The starting design was a 68-residue minibinder with two helices laid against a fungal PWI domain-containing protein.

Target sequence: MGDAGFFKGTSADQDTRFSDKHKKLLRSMHFPPEFNQKIDMKKVNLKVIKGWMAQRVSQLLGIEDEVVVEYAFGMLEESSPDPKTMQINLQGFLDKNSQPFVLELWKLLISAQTSLGGIPQQFLDQTKEELLQAKRAKEAELAKIREQEAKERAIADEVRQKAQAIRNATRPSASSLGSGVRLKCN

Starting binder sequence: SDEILEEFEEMAEILEFLIERLAELIRRASSPRERKRLERYREWLEVMLEAIREQQEEERAEAAAESS

The predicted pose of the binder on its target:
């Protein structure tokens, strides 16, 4: 039984047993269908993508490893980058995360070539959401500052009113200073 | 077009706001590791802002050529 072609070469029997929809799903289990999309790298801002790649690779490794990051950059900067090759080459470093990482990368590239400034739409949407969160935080901070200023002003007014009341109540009569300071000395 | 230029300006303003806010967060960072992370994130936002501004300049130049 020469099973090398049976299991490792092709799986024609499994392909013929599935509907066309199932065949597409089964093929995506090996490589996602996004990997078949060609990217016009001239329309992509690689500096933005590389910045994301450095952050993401470091997150997945748990450390900052410039060698792995530069290796990934080099593969992306080839004249015709191949996501299947990238996944295979990165597997030694990222292990089970290699395919999810390259898939994430390829989705960003697909989006970037038709998006503002060659920036993936995902990043643009994220910055808009971050703006909303930052504005809410700023408004909450300003509200706290105004509340504290109102409390401080109320305290200052109370102190001023008490000081005025004390001044009015302790206003000296014509003789009060002289009698309060006199000492019998020899 | 004017609509495209408005989109570029909107995104540039958002990025400028976030970059300014990050400058404050960086000054208040509690550890060198967090400071480094925030600085790298700000640099990444600055790269995006540069990309937007460069494309905006190209769009303005194209619009000016069409109107002359």

No binder described here was made or assayed, and all structures and binding outcomes are predictions.

The binder's first helix ran along a target helix, with M11, I14, L15, F17, L18 and R21 covering the stretch from target L124 to A134. Binder E7 and F8 rested on target loop residue L116. On the second helix, W44, V47 and M48 covered a largely nonpolar patch around target V48 and F123, while A51, I52 and Q55 met the loop spanning target L116 to I119. Binder R40 formed a salt bridge with target E64, and binder Y41 hydrogen-bonded to target E130.

Each mutant was compared with its parent, the best design up to that point.

## Mutant 1

Predicted engagement of the target by I14V/Y41W waned sharply. Binder V14 kept isoleucine's contacts with target T127 and L131, but W41 lost tyrosine's hydrogen bond to target E130 and only grazed target Q55. Binder F17, L18 and R21 also lost contacts along the target helix. Removing the tyrosine hydroxyl may have loosened this edge, although the smaller valine could have contributed.

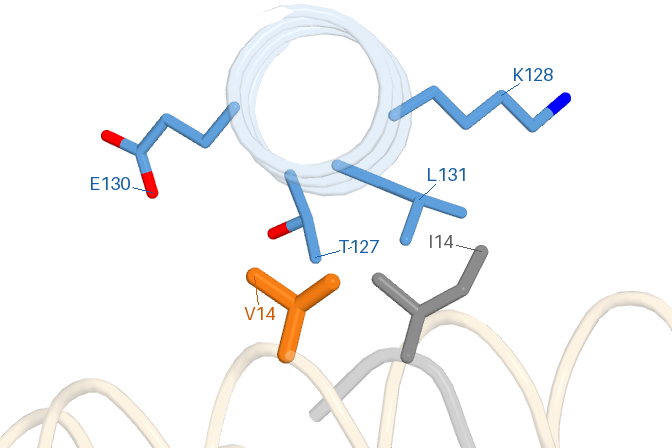
Binder mutation I14V near target T127, E130 and L131, with the old side chain gray, the new one orange and target residues blue. Only one of the repeated predictions is pictured each time, with dashes for its possible hydrogen bonds; the discussion ignores those that don't recur across predictions.

## Mutant 2

With E7L/W44Q/I52F, recognition of the target was predicted to deteriorate severely. No reliable binding pose emerged, so the new contacts were unknown. Binder W44 had covered target G51 and F123 and hydrogen-bonded to the backbone of V48, and glutamine offers much less nonpolar surface. The other mutations, both beside target L116, could also have been responsible.

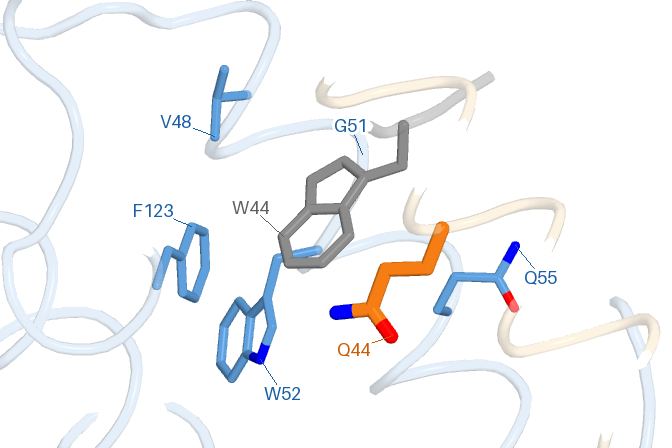
Binder mutation W44Q with target V48, G51, W52 and F123.

## Mutant 3

The predicted binding outcome for W44F/L45I, relative to the parent, was a gain. Binder F44 gave up the backbone hydrogen bond but packed against target V48 and W52 as well as G51 and F123. Glycine leaves room for a flat ring to approach a helix, and the smaller ring may have settled in more snugly. Binder I45, like leucine before it, only brushed target T127.

Elsewhere, binder E50 gained a salt bridge to target K47 and binder A51 reached target N45, while binder M11 left target L116. The contacts pointed toward F44, though its effect was not isolated. Both mutations were carried forward.

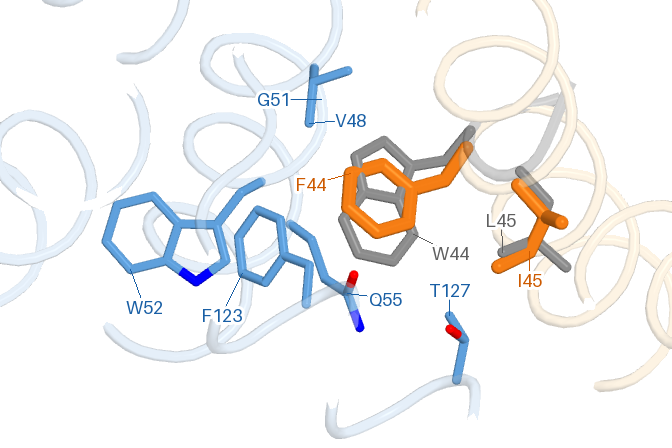
Binder mutations W44F and L45I with target V48, G51, W52, F123 and T127.

## Mutant 4

Modelled engagement by F17I/Y41F/V47R fell steeply, and the binder could not be placed with confidence. In the parent, F17 lay on target L131 and A134, Y41 bonded to target E130, and V47 touched target K47 and V48. Phenylalanine lacks the hydroxyl for that bond, and arginine would bring positive charge close to the target lysine. Either could have been costly, as could losing the ring at position 17.

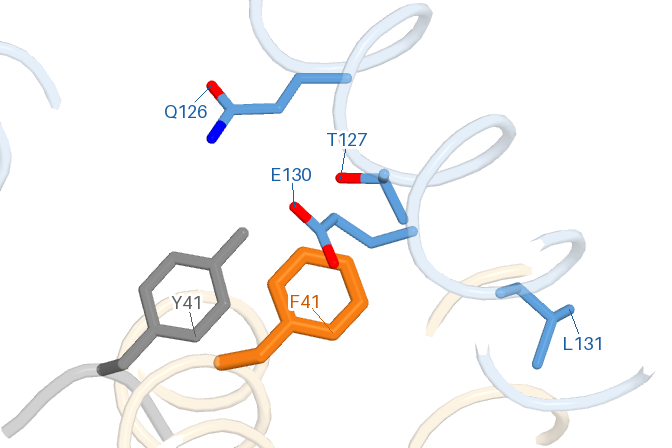
Binder mutation Y41F with target Q126, T127, E130 and L131.

## Mutant 5

Recognition was expected to suffer badly with E7D/F44L/E50H, which gave no dependable pose. Leucine is hydrophobic but lacks the flat face that binder F44 presented to target G51, W52 and F123. E50H also removed the charge paired with target K47, and E7D shortened a side chain touching target L116. Their separate costs could not be resolved.

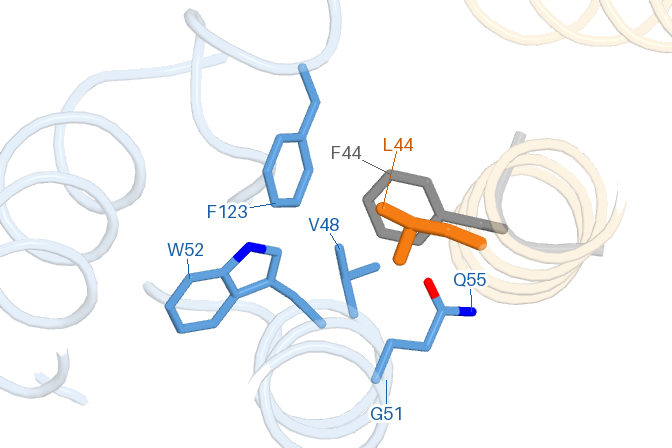
Binder mutation F44L with target V48, G51, W52 and F123.

## Mutant 6

For V47E/M48W, the computed outcome was a heavy loss, with no trustworthy model of the complex. Binder M48 had fitted among target V48, I119 and F123, where a large, rigid tryptophan might not be accommodated. Glutamate at binder position 47 could in principle pair with target K47, but it would also put a charge against nonpolar target V48.

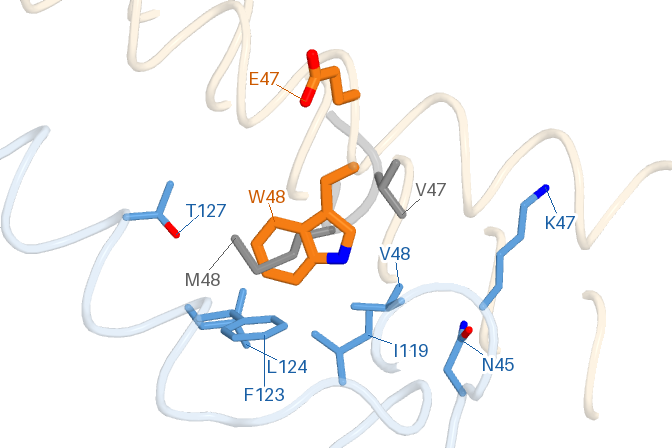
Binder mutations M48W and V47E with target K47, V48, I119 and F123.

## Mutant 7

Predicted engagement by I14T/R40E dropped greatly, and the pose became uncertain. Glutamate in place of binder R40 would turn the attraction to target E64 into repulsion. Threonine would also offer target T127 and L131 a smaller, more polar partner than binder I14 had.

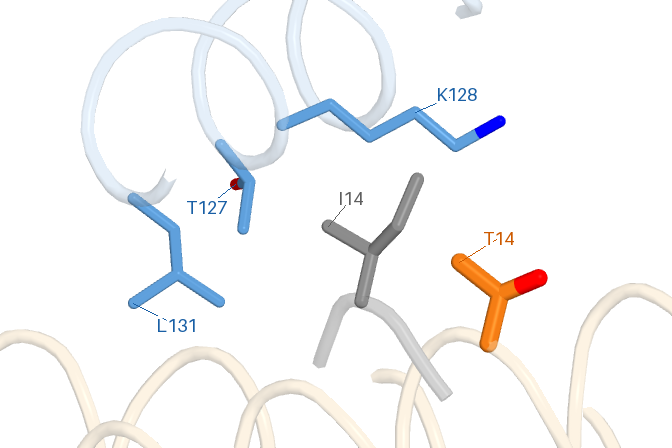
Binder mutation I14T with target T127, K128 and L131.

## Mutant 8

With L18F/E50K, modelled recognition deteriorated drastically, leaving no credible pose. Binder L18 had sat against target T127 and E130, where a ring may have been too bulky. Lysine at binder position 50 would face target K47 with like charge, another plausible cause.

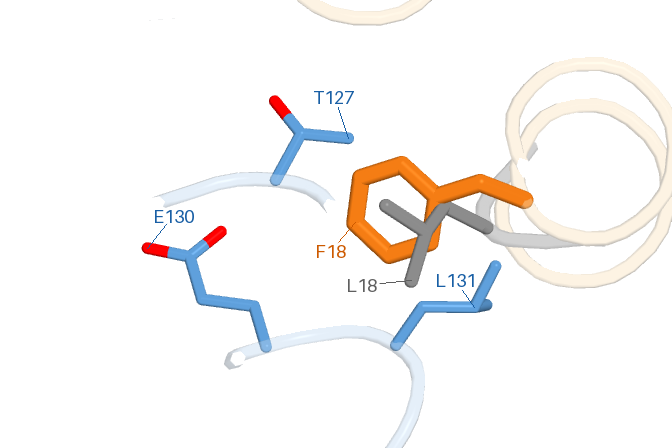
Binder mutation L18F with target T127, E130 and L131.

## Mutant 9

The predicted outcome for R28Q/F44N was a large loss, and no binding mode was well supported. Binder R28 had no stable contact with the target, so the likelier cause was replacing F44 with a small polar side chain on the nonpolar patch. An effect of R28Q on the binder's own fold could not be excluded.

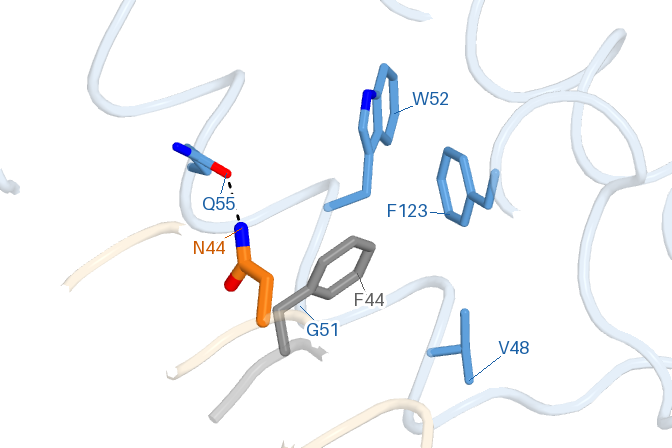
Binder mutation F44N with target V48, G51, W52 and F123.

## Mutant 10

Computed engagement by M11Q/I52L/E62A intensified. Binder M11 had packed against target L124 and K128, whereas Q11 kept L124 and hydrogen-bonded to T127. Glutamine has nearly methionine's reach and ends in an amide, which may suit this partly polar surface. Binder L52 retained the contacts with target L116 and I119, and position 62 stayed clear of the target.

A salt bridge between binder K36 and target E64 was lost. The new hydrogen bond was a plausible but unproven source of the gain, and all three mutations passed into the new parent.

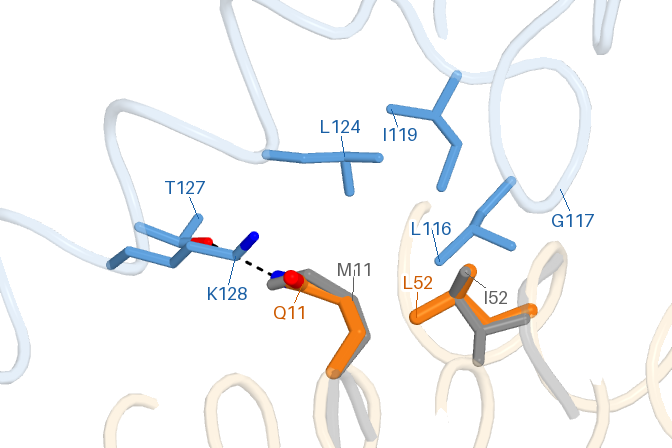
Binder mutations M11Q and I52L with target L116, I119, L124, T127 and K128.

## Mutant 11

Recognition was predicted to worsen greatly with E7Q/Q11A/L52I. Binder Q7 and I52 kept the same target partners as their predecessors. Binder A11, however, lost both the packing on target L124 and the bond to T127, merely skimming L116. Alanine was probably too short to serve this site.

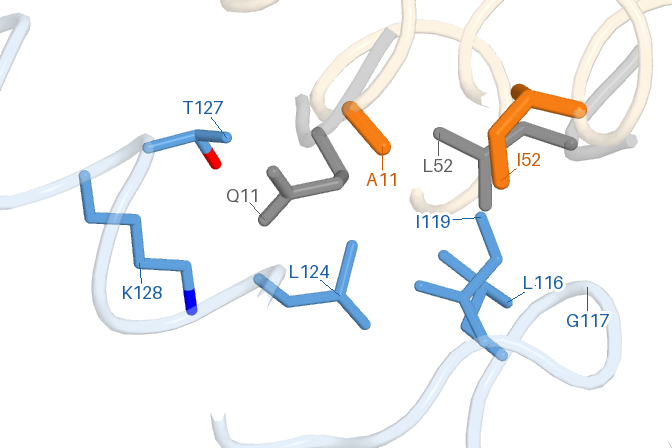
Binder mutations L52I and Q11A with target L116, I119, L124 and T127.

## Mutant 12

Against the parent, Q11L/R27K/R40K gave a large predicted loss. Binder K40 preserved the salt bridge to target E64, and K27 remained out of contact. Binder L11 could not hydrogen-bond to target T127 and made only glancing contact with L116, L124 and K128, while binder I14 lost its contact with target K128. Since methionine had packed here, leucine's shorter, branched shape may have mattered along with the missing amide.

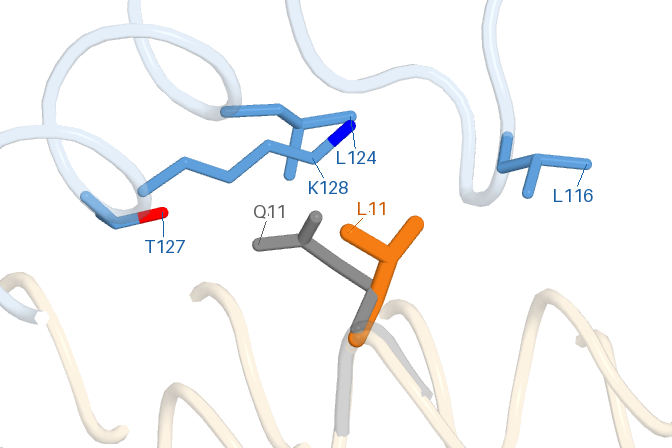
Binder mutation Q11L with target L116, L124, T127 and K128.

## Mutant 13

Modelled engagement by R40N/Y41K/A51M waned severely, and no convincing pose remained. Asparagine could not sustain the salt bridge to target E64, and lysine removed the ring that had packed on target E130. Binder A51 had lain close to target N45 and I119, possibly leaving too little room for methionine.

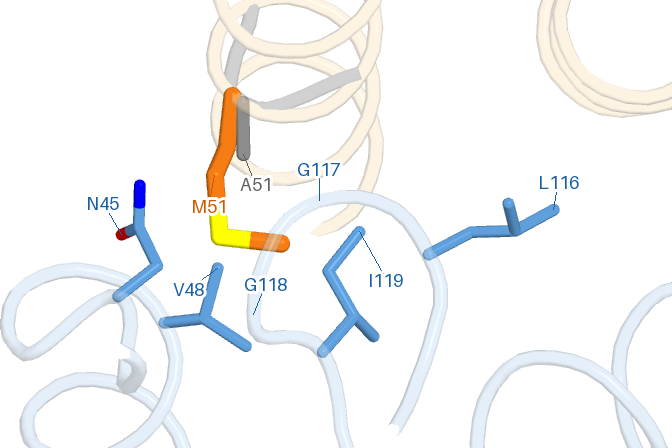
Binder mutation A51M, laid onto the earlier design's pose, with target N45, V48 and I119.

## Mutant 14

With M48Q/Q55I, recognition was expected to decline steeply, and the binder's position was unresolved. Glutamine would put a polar amide among target V48, I119 and F123. Conversely, isoleucine could not reproduce the hydrogen bonds from binder Q55 to the backbone of target G117 and G118. Each mutation seemed mismatched to its surroundings.

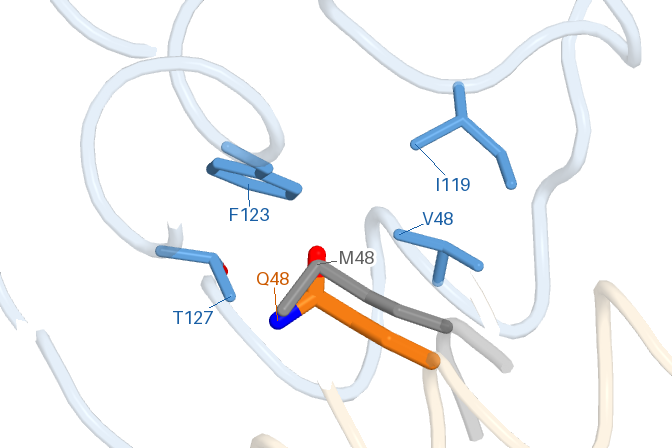
Binder mutation M48Q with target V48, I119, F123 and T127.

## Mutant 15

The computed outcome for F44W/I45Q was a loss. Binder W44 regained its hydrogen bond to the target V48 backbone but gave up packing on V48 and W52, and the salt bridge from binder E50 to target K47 disappeared. Binder Q45 bonded to target E130 and binder Y41 to target Q126. These added bonds evidently did not compensate, which suggested that close packing at position 44 mattered more.

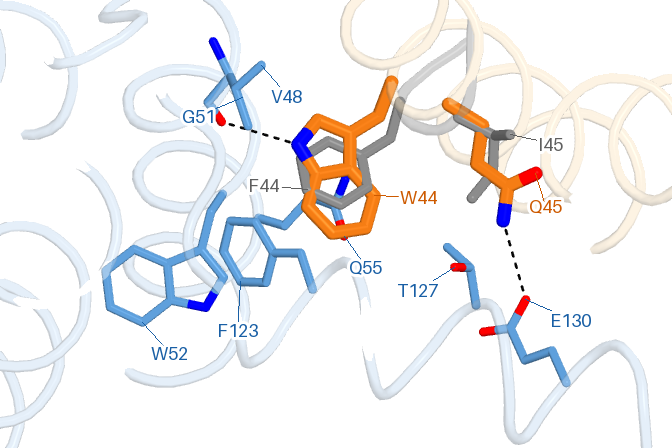
Binder mutations F44W and I45Q with target V48, G51, W52, F123 and E130.

## Mutant 16

Predicted engagement by F8L/L15H persisted essentially unchanged. Binder L8 still touched target L116, and H15 added a hydrogen bond to target T127 while keeping leucine's packing there. Binder Q11 lost its own bond to T127, however, and binder E7 left target L116. One bond may simply have replaced another, and the parent was retained.

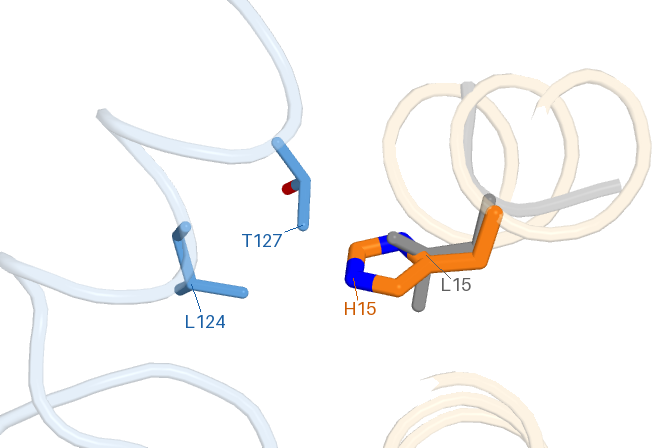
Binder mutation L15H with target L124 and T127.

## The resulting design

The best design was mutant 10, carrying M11Q/W44F/L45I/I52L/E62A. It was predicted to bind far better than the starting design, with a confidently modelled interface.

Final binder sequence: SDEILEEFEEQAEILEFLIERLAELIRRASSPRERKRLERYREFIEVMLEALREQQEEERAAAAAESS

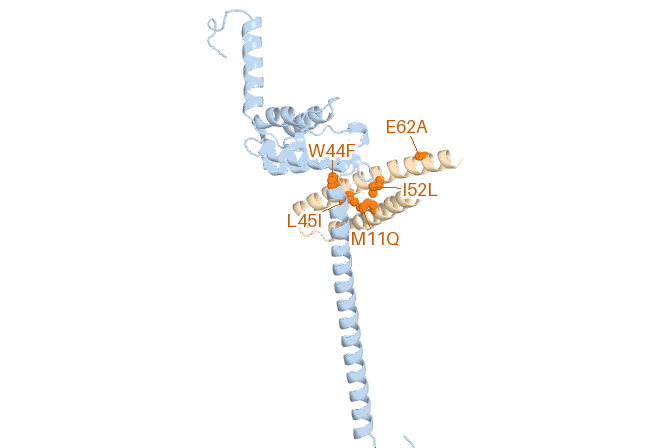
The final complex, with the target pale blue, the binder pale orange and side chains that differ from the start as orange spheres.

## What the target wants

Because mutations always came in groups, the preferences at single positions are inferences. The predictions favored a nonpolar center, with binder F44 against target V48, G51, W52 and F123, flanked by V47 and flexible M48. Small A51 and aliphatic L52 suited the target loop around I119, while I14, F17 and L18 covered the target helix from T127 to A134.

Around this center, the models favored matched polar partners: binder Q11 for target T127, Y41 for target E130, R40 for target E64, E50 for target K47, and Q55 for the target's G117 and G118 backbone. Binder positions 8 and 15 tolerated leucine and histidine together.

The predictions argued against polar or nonaromatic residues at binder position 44, alanine or leucine at 11, and added bulk at 18, 48 or 51. They also disfavored losing Y41, placing a charge at 47, or reversing the charge at 40 or 50.